Designing a minibinder for a bacterial acyl-CoA dehydrogenase family protein

A methionine lies in the middle of the site, on a target helix that also carries a lysine and several glutamates. The target is a bacterial protein of the acyl-CoA dehydrogenase family, possibly just one domain of it, and the binder has 67 residues.

Target sequence: MLPVPKNDLETYQQIQTMARKFADEVIRPVAEKLDHDESFPSDIYQKMGELGLFGITVPDTLGGVGLDSYAYAIVMEELSRGYASIADQCGLVELIGTLLTRYGTPEQQRSWIPEVVSARKKVAYCI

Starting binder: SKRDIARMALQLAEDGFKEVAEDAAAFLRSISKRNPELRRLAGQLLEAIRRDDFDRGREILDRILRQ

The two are predicted to dock like this:
Amino acid sequence: MLPVPKNDLETYQQIQTMARKFADEVIRPVAEKLDHDESFPSDIYQKMGELGLFGITVPDTLGGVGLDSYAYAIVMEELSRGYASIADQCGLVELIGTLLTRYGTPEQQRSWIPEVVSARKKVAYCI
Amino acid sequence: SKRDIARMALQLAEDGFKEVAEDAAAFLRSISKRNPELRRLAGQLLEAIRRDDFDRGREILDRILRQ
């Protein structure tokens, strides 16, 4: 079942272009040098969080971007072009943000979501 | 946050990732349609990045952060 777009075309085009160029210019050069990785490069993690890539579907009132699953699918496709484990980390952070947004108590949401989606708190990639 | 996007856009431009920085500013503008002041400032940030005018970019960023 495909995600249903809830934003305008300009917004999807802009996040696609940004994610594509970020993957091509920032992620790929580092991924090629690392050759293997059980951990996420810290500098890239911070950049992704601050660009909103960890909070695509998270409401802006909680520090996210406030977009939809269609925007998320676009970003995941573009990031996967750069390095699969980095795309997997983005998916993990987004899932945690979504679950807390949907099922967390207001206190859990306020204390965790802004920090996680901004990359001020790192979610360990342990899978 | 949208404020974080603005700060990172300017940082990316200063770090030499000019095209990514421009796209980040354009993205910020595209998601700010319901906040006319932020949309206007994001456009000005994009223009400052295009011109490599980092002093102007910092002035604009300061205004965004005080929103």
């Amino acid at each position: 079942m495909l995600p249903v777009p809830k934003n305008d075309l300009e917004t999807y085009q802009q996040i696609q272009t940004m994610a594509r160029k970020f993957a091509d210019e920032v992620i790929r050069p580092v991924a090629e040098k690392l050759d293997h990785d059980e951990s996420f490069p810290s500098d890239i993690y911070q950049k992704m969080g601050e660009l909103g890539l960890f909070g695509i579907t998270v409401p802006d009132t909680l520090g996210g971007v406030g977009l939809d699953s269609y925007a998320y699918a676009i970003v995941m496709e573009e990031l996967s072009r750069g390095y699969a484990s980095i795309a997997d980390q983005c998916g993990l952070v987004e899932l945690i943000g979504t679950l807390l947004t949907r099922y967390g108590t207001p206190e859990q949401q306020r204390s965790w979501i802004p920090e996680v989606v901004s990359a001020r708190k790192k979610v360990a990639y342990c899978i | 946050s949208k404020r974080d996007i603005a700060r990172m856009a300017l940082q990316l431009a200063e770090d030499g990732f000019k095209e990514v920085a421009e796209d980040a500013a354009a993205f910020l503008r595209s998601i700010s349609k319901r906040n006319p002041e932020l949309r206007r400032l994001a456009g000005q940030l994009l223009e400052a990045i295009r011109r490599d005018d980092f002093d102007r970019g910092r002035e604009i960023l300061d205004r965004i952060l005080r929103q």

All structures here, and all verdicts on whether a change helps or harms binding, come from computation rather than measurement.

That methionine is the target's M18. The binder's second helix lies along it, while the first meets target K47, E50 and L51. Each step alters the current lead, initially the starting binder, and is compared with it. Changes always refer to binder residues.

1. Q: What does K33L do to a loop lysine that forms salt bridges with target D8 and E10? A: Predicted affinity is far lower. Leucine only grazes D8, and binder I31 loses target V65. This acidic patch probably needs a positive partner.

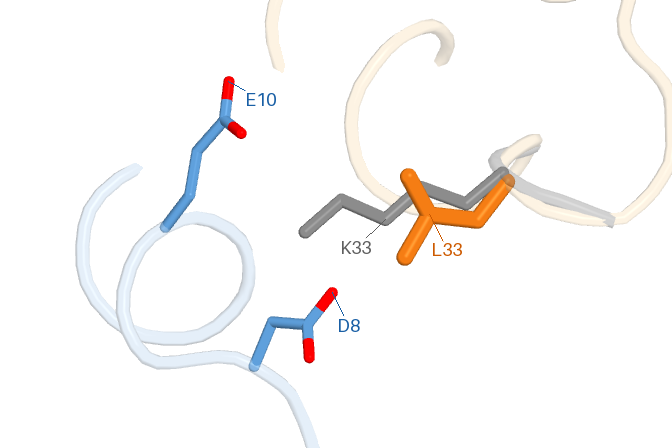
K33L beside target D8 and E10, with the old side chain gray, the new one orange and target residues blue. These views use one predicted model apiece and draw its polar contacts as dashes; a bond that most other predictions lack is treated as absent in the text.

2. Q: How does D4E/L12F/F27W/I31L fare? On the target, the old residues contact E50 (from D4), K47 and L51 (from L12), Q14, I15, M18 and L67 (from F27), and V65 and L67 (from I31). A: It ranks far worse, and no reliable complex emerges. Larger rings may crowd the interface, but no single change can be blamed.

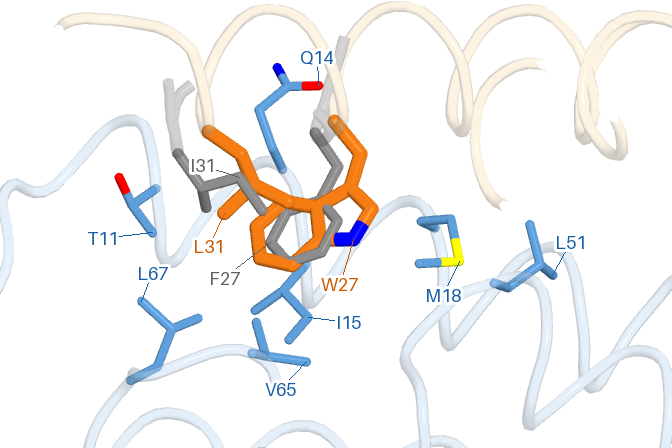
F27W and I31L near target I15, M18, V65 and L67.

3. Q: Binder D23 rests against target T17, M18 and K21, forming a salt bridge with K21. What follows from D23L? A: Predicted affinity is about the same, so the lead stays. Leucine keeps these neighbours without the bridge, and binder E19 now touches K21. The bridge seems dispensable, or the new packing offsets its loss.

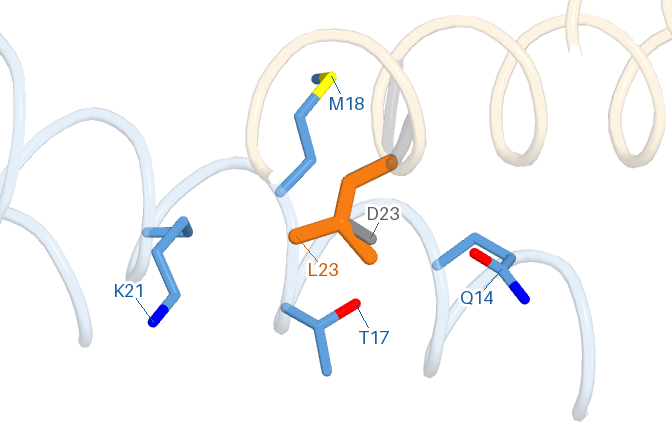
D23L beside target T17, M18 and K21.

4. Q: What about D15S, at a residue that only brushes target K47? A: The predicted effect is negative. Serine makes no lasting contact with the target. Aspartate may offer a loose attraction to the lysine, though so faint a contact explains little.

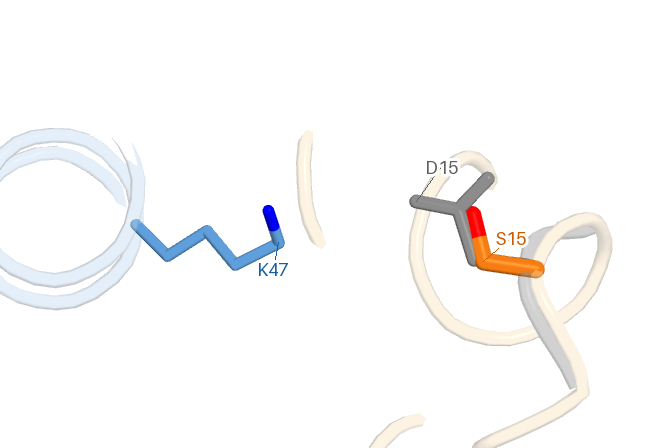
D15S near target K47.

5. Q: Binder E19 sits near the like charge of target E25. What does E19L bring? A: A predicted loss. Leucine scarcely reaches K21 and E25, and binder V20 loses E25, although binder D23 gains a hydrogen bond to target T17. Removing the like charge is apparently not enough.

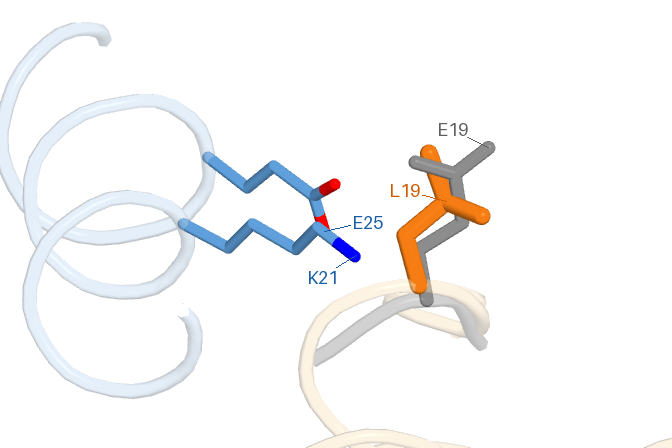
E19L near target K21 and E25.

6. Q: What happens with D4Q/M8W/A26I/I31V? Beforehand, D4 touches target E50, M8 lies against K47, E50 and L51, A26 grazes Q14, and I31 meets V65 and L67. A: The variant ranks far worse and cannot be placed on the target with confidence. Tryptophan may be too bulky at position 8, but the other changes could matter as much.

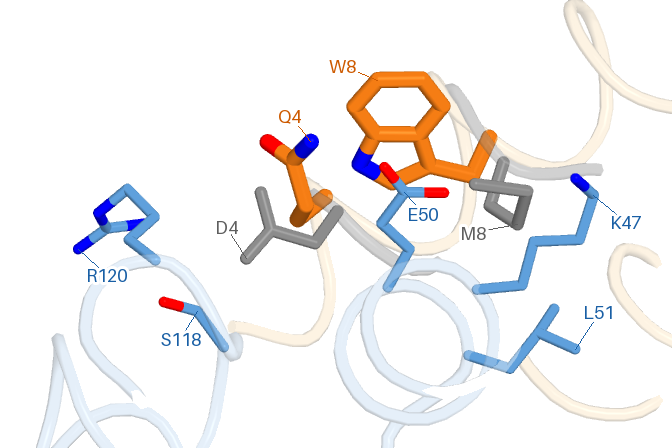
M8W and D4Q near target K47, E50, L51 and R120.

7. Q: What if E19D shortens the acid near target E25 while keeping its charge? A: Predicted affinity is higher, and this becomes the current lead. D19 remains near E25 but now packs against target K21, and binder D23 gains a hydrogen bond to target T17. That bond also appears with E19L, so the fit of a short acid against the lysine is the likelier reason.

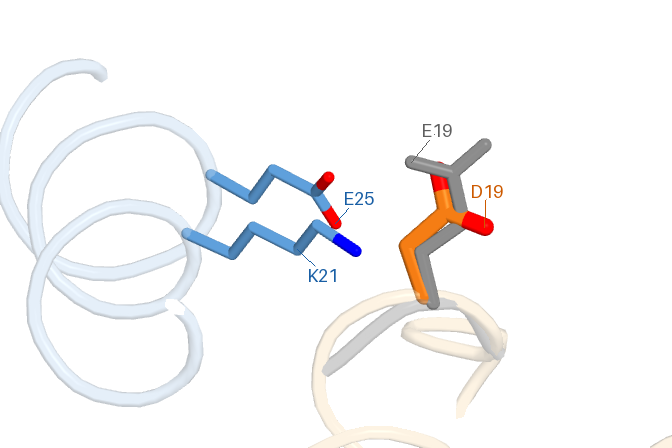
E19D beside target K21 and E25.

8. Q: Binder S30 contacts target E10, T11 and Q14, with a backbone hydrogen bond to T11. What does S30T do? A: The ranking hardly moves, and the lead stays. Threonine keeps E10 and T11 but loses Q14 and the hydrogen bond. Elsewhere, binder D4 pairs with target R120, F27 gains target V65, and I31 loses target L67. These shifts may cancel out.

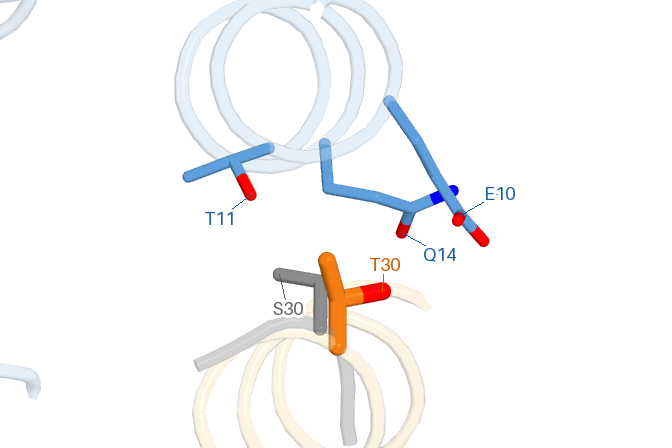
S30T beside target E10, T11 and Q14.

9. Q: How does M8D affect a position that lies against target K47, E50 and L51? A: It is expected to reduce affinity greatly. Aspartate still touches E50 and L51 but loses K47, and binder I31 loses target L67. The likely cost is an acid placed beside both E50's negative charge and a nonpolar leucine.

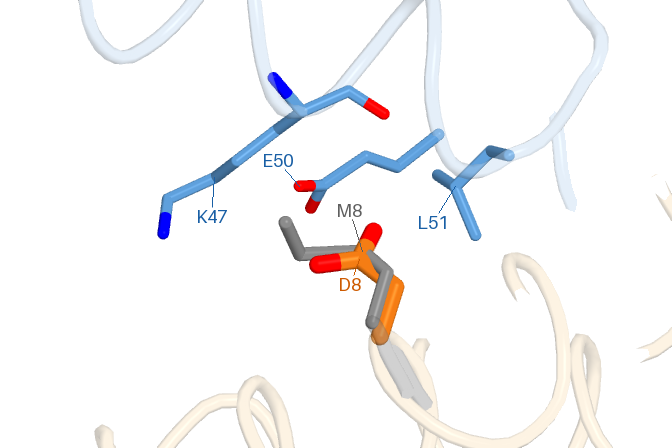
M8D beside target K47, E50 and L51.

10. Q: What comes of K2E/I5Q/F27R/I31V? K2 forms a salt bridge with target D60, I5 touches L51 and bonds backbone to backbone with E50, F27 covers the patch around M18, and I31 sits by V65. A: A large predicted loss. The binder docks differently: E2 and Q5 have no stable partners, R27 meets target M76 and forms a salt bridge with D88, and V31 grazes D88. Together, the changes probably remove too much of what holds the original arrangement.

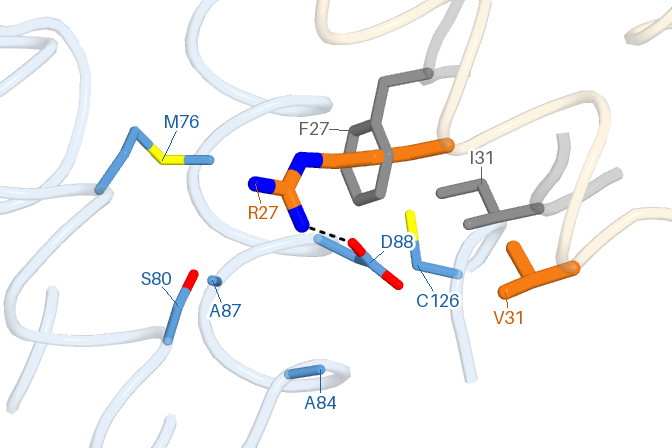
F27R and I31V near target M76 and D88, with the old binder laid onto the new pose.

11. Q: How does L12M/F17Y/D23S/N35G compare? L12 touches target K47 and L51, and F17 touches E25 and V26. D23 contacts T17, M18 and K21, with a hydrogen bond to T17 and a salt bridge to K21, while N35 has no regular partner. A: It ranks better and becomes the current lead. On the target, M12 reaches F22 and K47, Y17 keeps V26, and S23 keeps T17 and M18 without the polar bonds. G35 stays clear, and binder I31 loses L67. New packing against F22 may help, but the credit belongs to the set.

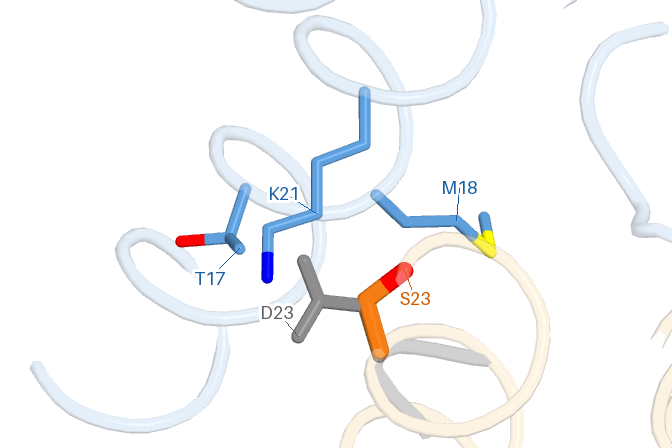
D23S beside target T17, M18 and K21.

12. Q: What is the effect of Y17L/D19Y/V20A/A26G? Y17 touches target V26, D19 lies against K21 near E25, V20 contacts K21, F22 and E25, and A26 skims Q14. A: Predicted affinity is essentially unchanged, so the lead stands. On the target, L17 touches E25 and V26, Y19 packs against K21 and E25, A20 keeps K21 but loses F22, and G26 still skims Q14. Y19 and A20 make backbone hydrogen bonds to E25. Binder M12 also gains L51, S23 gains K21, and R39 pairs with E10. New contacts may compensate for lost ones.

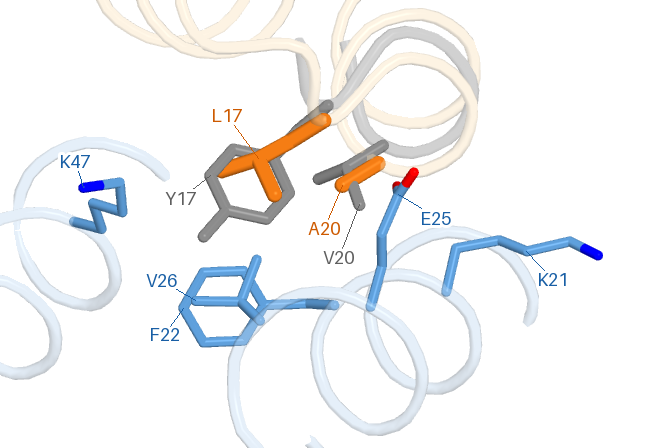
V20A and Y17L near target K21, F22, E25 and V26.

13. Q: What about D4N/I5K/D19N/F27S, where D4 meets target E50, I5 meets E50 and L51, D19 meets K21, and F27 meets Q14, I15, M18 and L67? A: The predicted effect is strongly negative, with no trustworthy binding arrangement. Losing nonpolar packing at positions 5 and 27 is a plausible cause, although this step isolates neither.

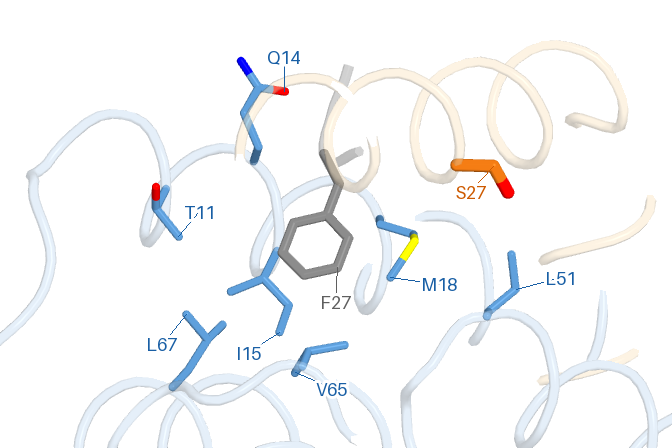
F27S near target I15, M18 and L67, with the variant laid onto the earlier design's pose.

14. Q: How does I5M/R7L/Y17E/V20L fare? I5 contacts target E50 and L51, R7 brushes E50, Y17 touches V26, and V20 touches K21, F22 and E25. A: Predicted affinity is lower. M5 keeps isoleucine's contacts, L7 has none that persist, E17 trades V26 for a salt bridge with target K47, and L20 loses E25. Binder S1 loses its backbone bond to target G63, and M12 moves from F22 to L51. Binder R29 pairs with target E10 and I31 regains L67, but these gains seem not to cover the losses.

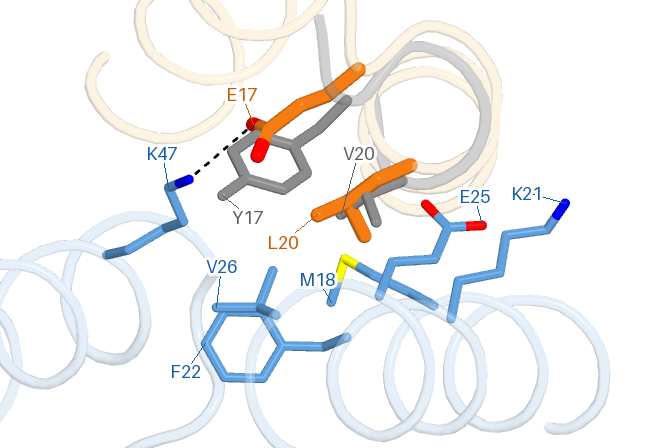
V20L and Y17E near target K21, F22, V26 and K47.

15. Q: What does I5E do by itself, at the residue that packs against target L51 and shares a backbone bond with E50? A: It ranks far worse, and no dependable complex is found. Glutamate would put a charge against a leucine and near another acid, so this spot probably needs a nonpolar side chain.

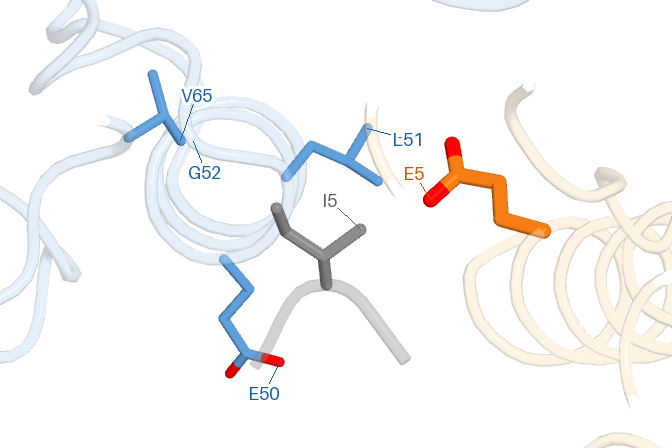
I5E near target E50, L51 and V65, with the variant laid onto the earlier design's pose.

16. Q: Binder S23 sits against target T17 and M18. What follows from S23M? A: A large predicted loss. Methionine keeps the same neighbours, while binder M12 gains target L51 and D19 forms a salt bridge with target K21. The contacts do not explain the result, and leucine's neutral showing in step 3 argues against a simple size rule.

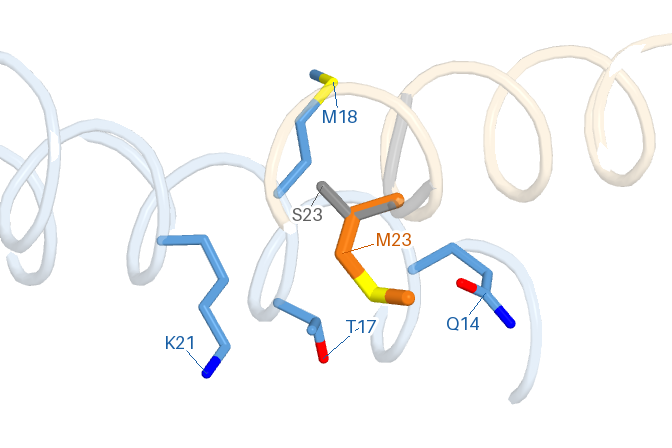
S23M beside target T17, M18 and K21.

17. Q: What happens with D4S/I5N/F27W/K33P? D4 touches target E50, I5 contacts E50 and L51, F27 covers Q14, I15, M18 and L67, and K33 pairs with D8 and E10. A: Predicted affinity is far lower. S4 keeps E50, and N5 keeps the backbone bond but swaps packing against L51 for a hydrogen bond to its backbone. W27 adds target T11, while P33 comes away from the target. Binder S1 loses G63 and S30 loses E10 and its bond to T11, though M12 gains L51. Steps 1 and 15 make positions 33 and 5 likely contributors.

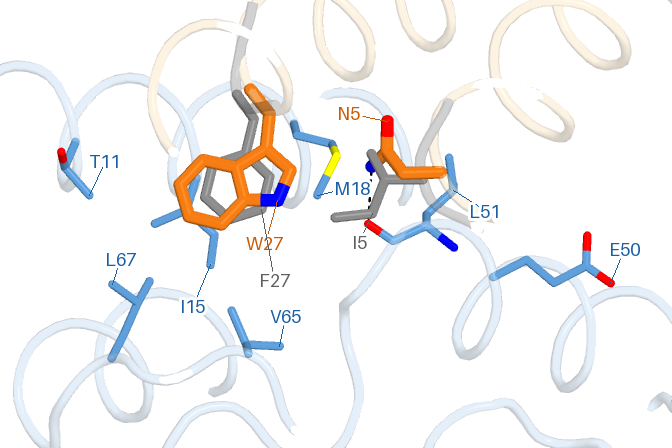
F27W and I5N near target I15, M18, E50, L51 and L67.

The best design overall is the lead from step 11, which carries L12M/F17Y/E19D/D23S/N35G. It ranks far better than the start, and its interface is predicted with confidence.

Final binder: SKRDIARMALQMAEDGYKDVAESAAAFLRSISKRGPELRRLAGQLLEAIRRDDFDRGREILDRILRQ

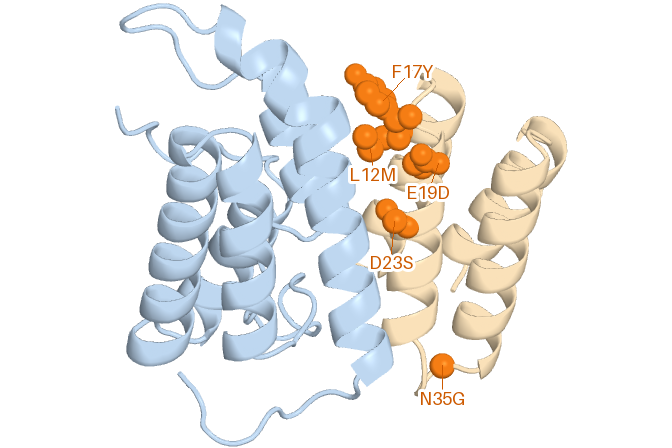
The final complex, with the target pale blue, the binder pale orange and side chains that differ from the start as orange spheres.

What does this target want? The predictions favor nonpolar side chains at binder positions 5 and 8, against target L51, and a positive one at 33, facing target D8 and E10. Acids at 5 or 8 and leucine at 33 each bring a large predicted loss. F27, on target I15, M18 and L67, and I31, on V65, also seem worth keeping: every variant that replaces them ranks far worse, though always alongside other changes.

Near target K21, the predictions favor aspartate at binder position 19 over glutamate or leucine. They also favor keeping D15 and accept serine or threonine at 30. Binder M12, Y17, S23 and G35 are supported only as a group. Position 23 does not appear to need a salt bridge, but methionine there is best avoided. Judge any new contact by what it displaces, since several variants gain a salt bridge and still rank worse.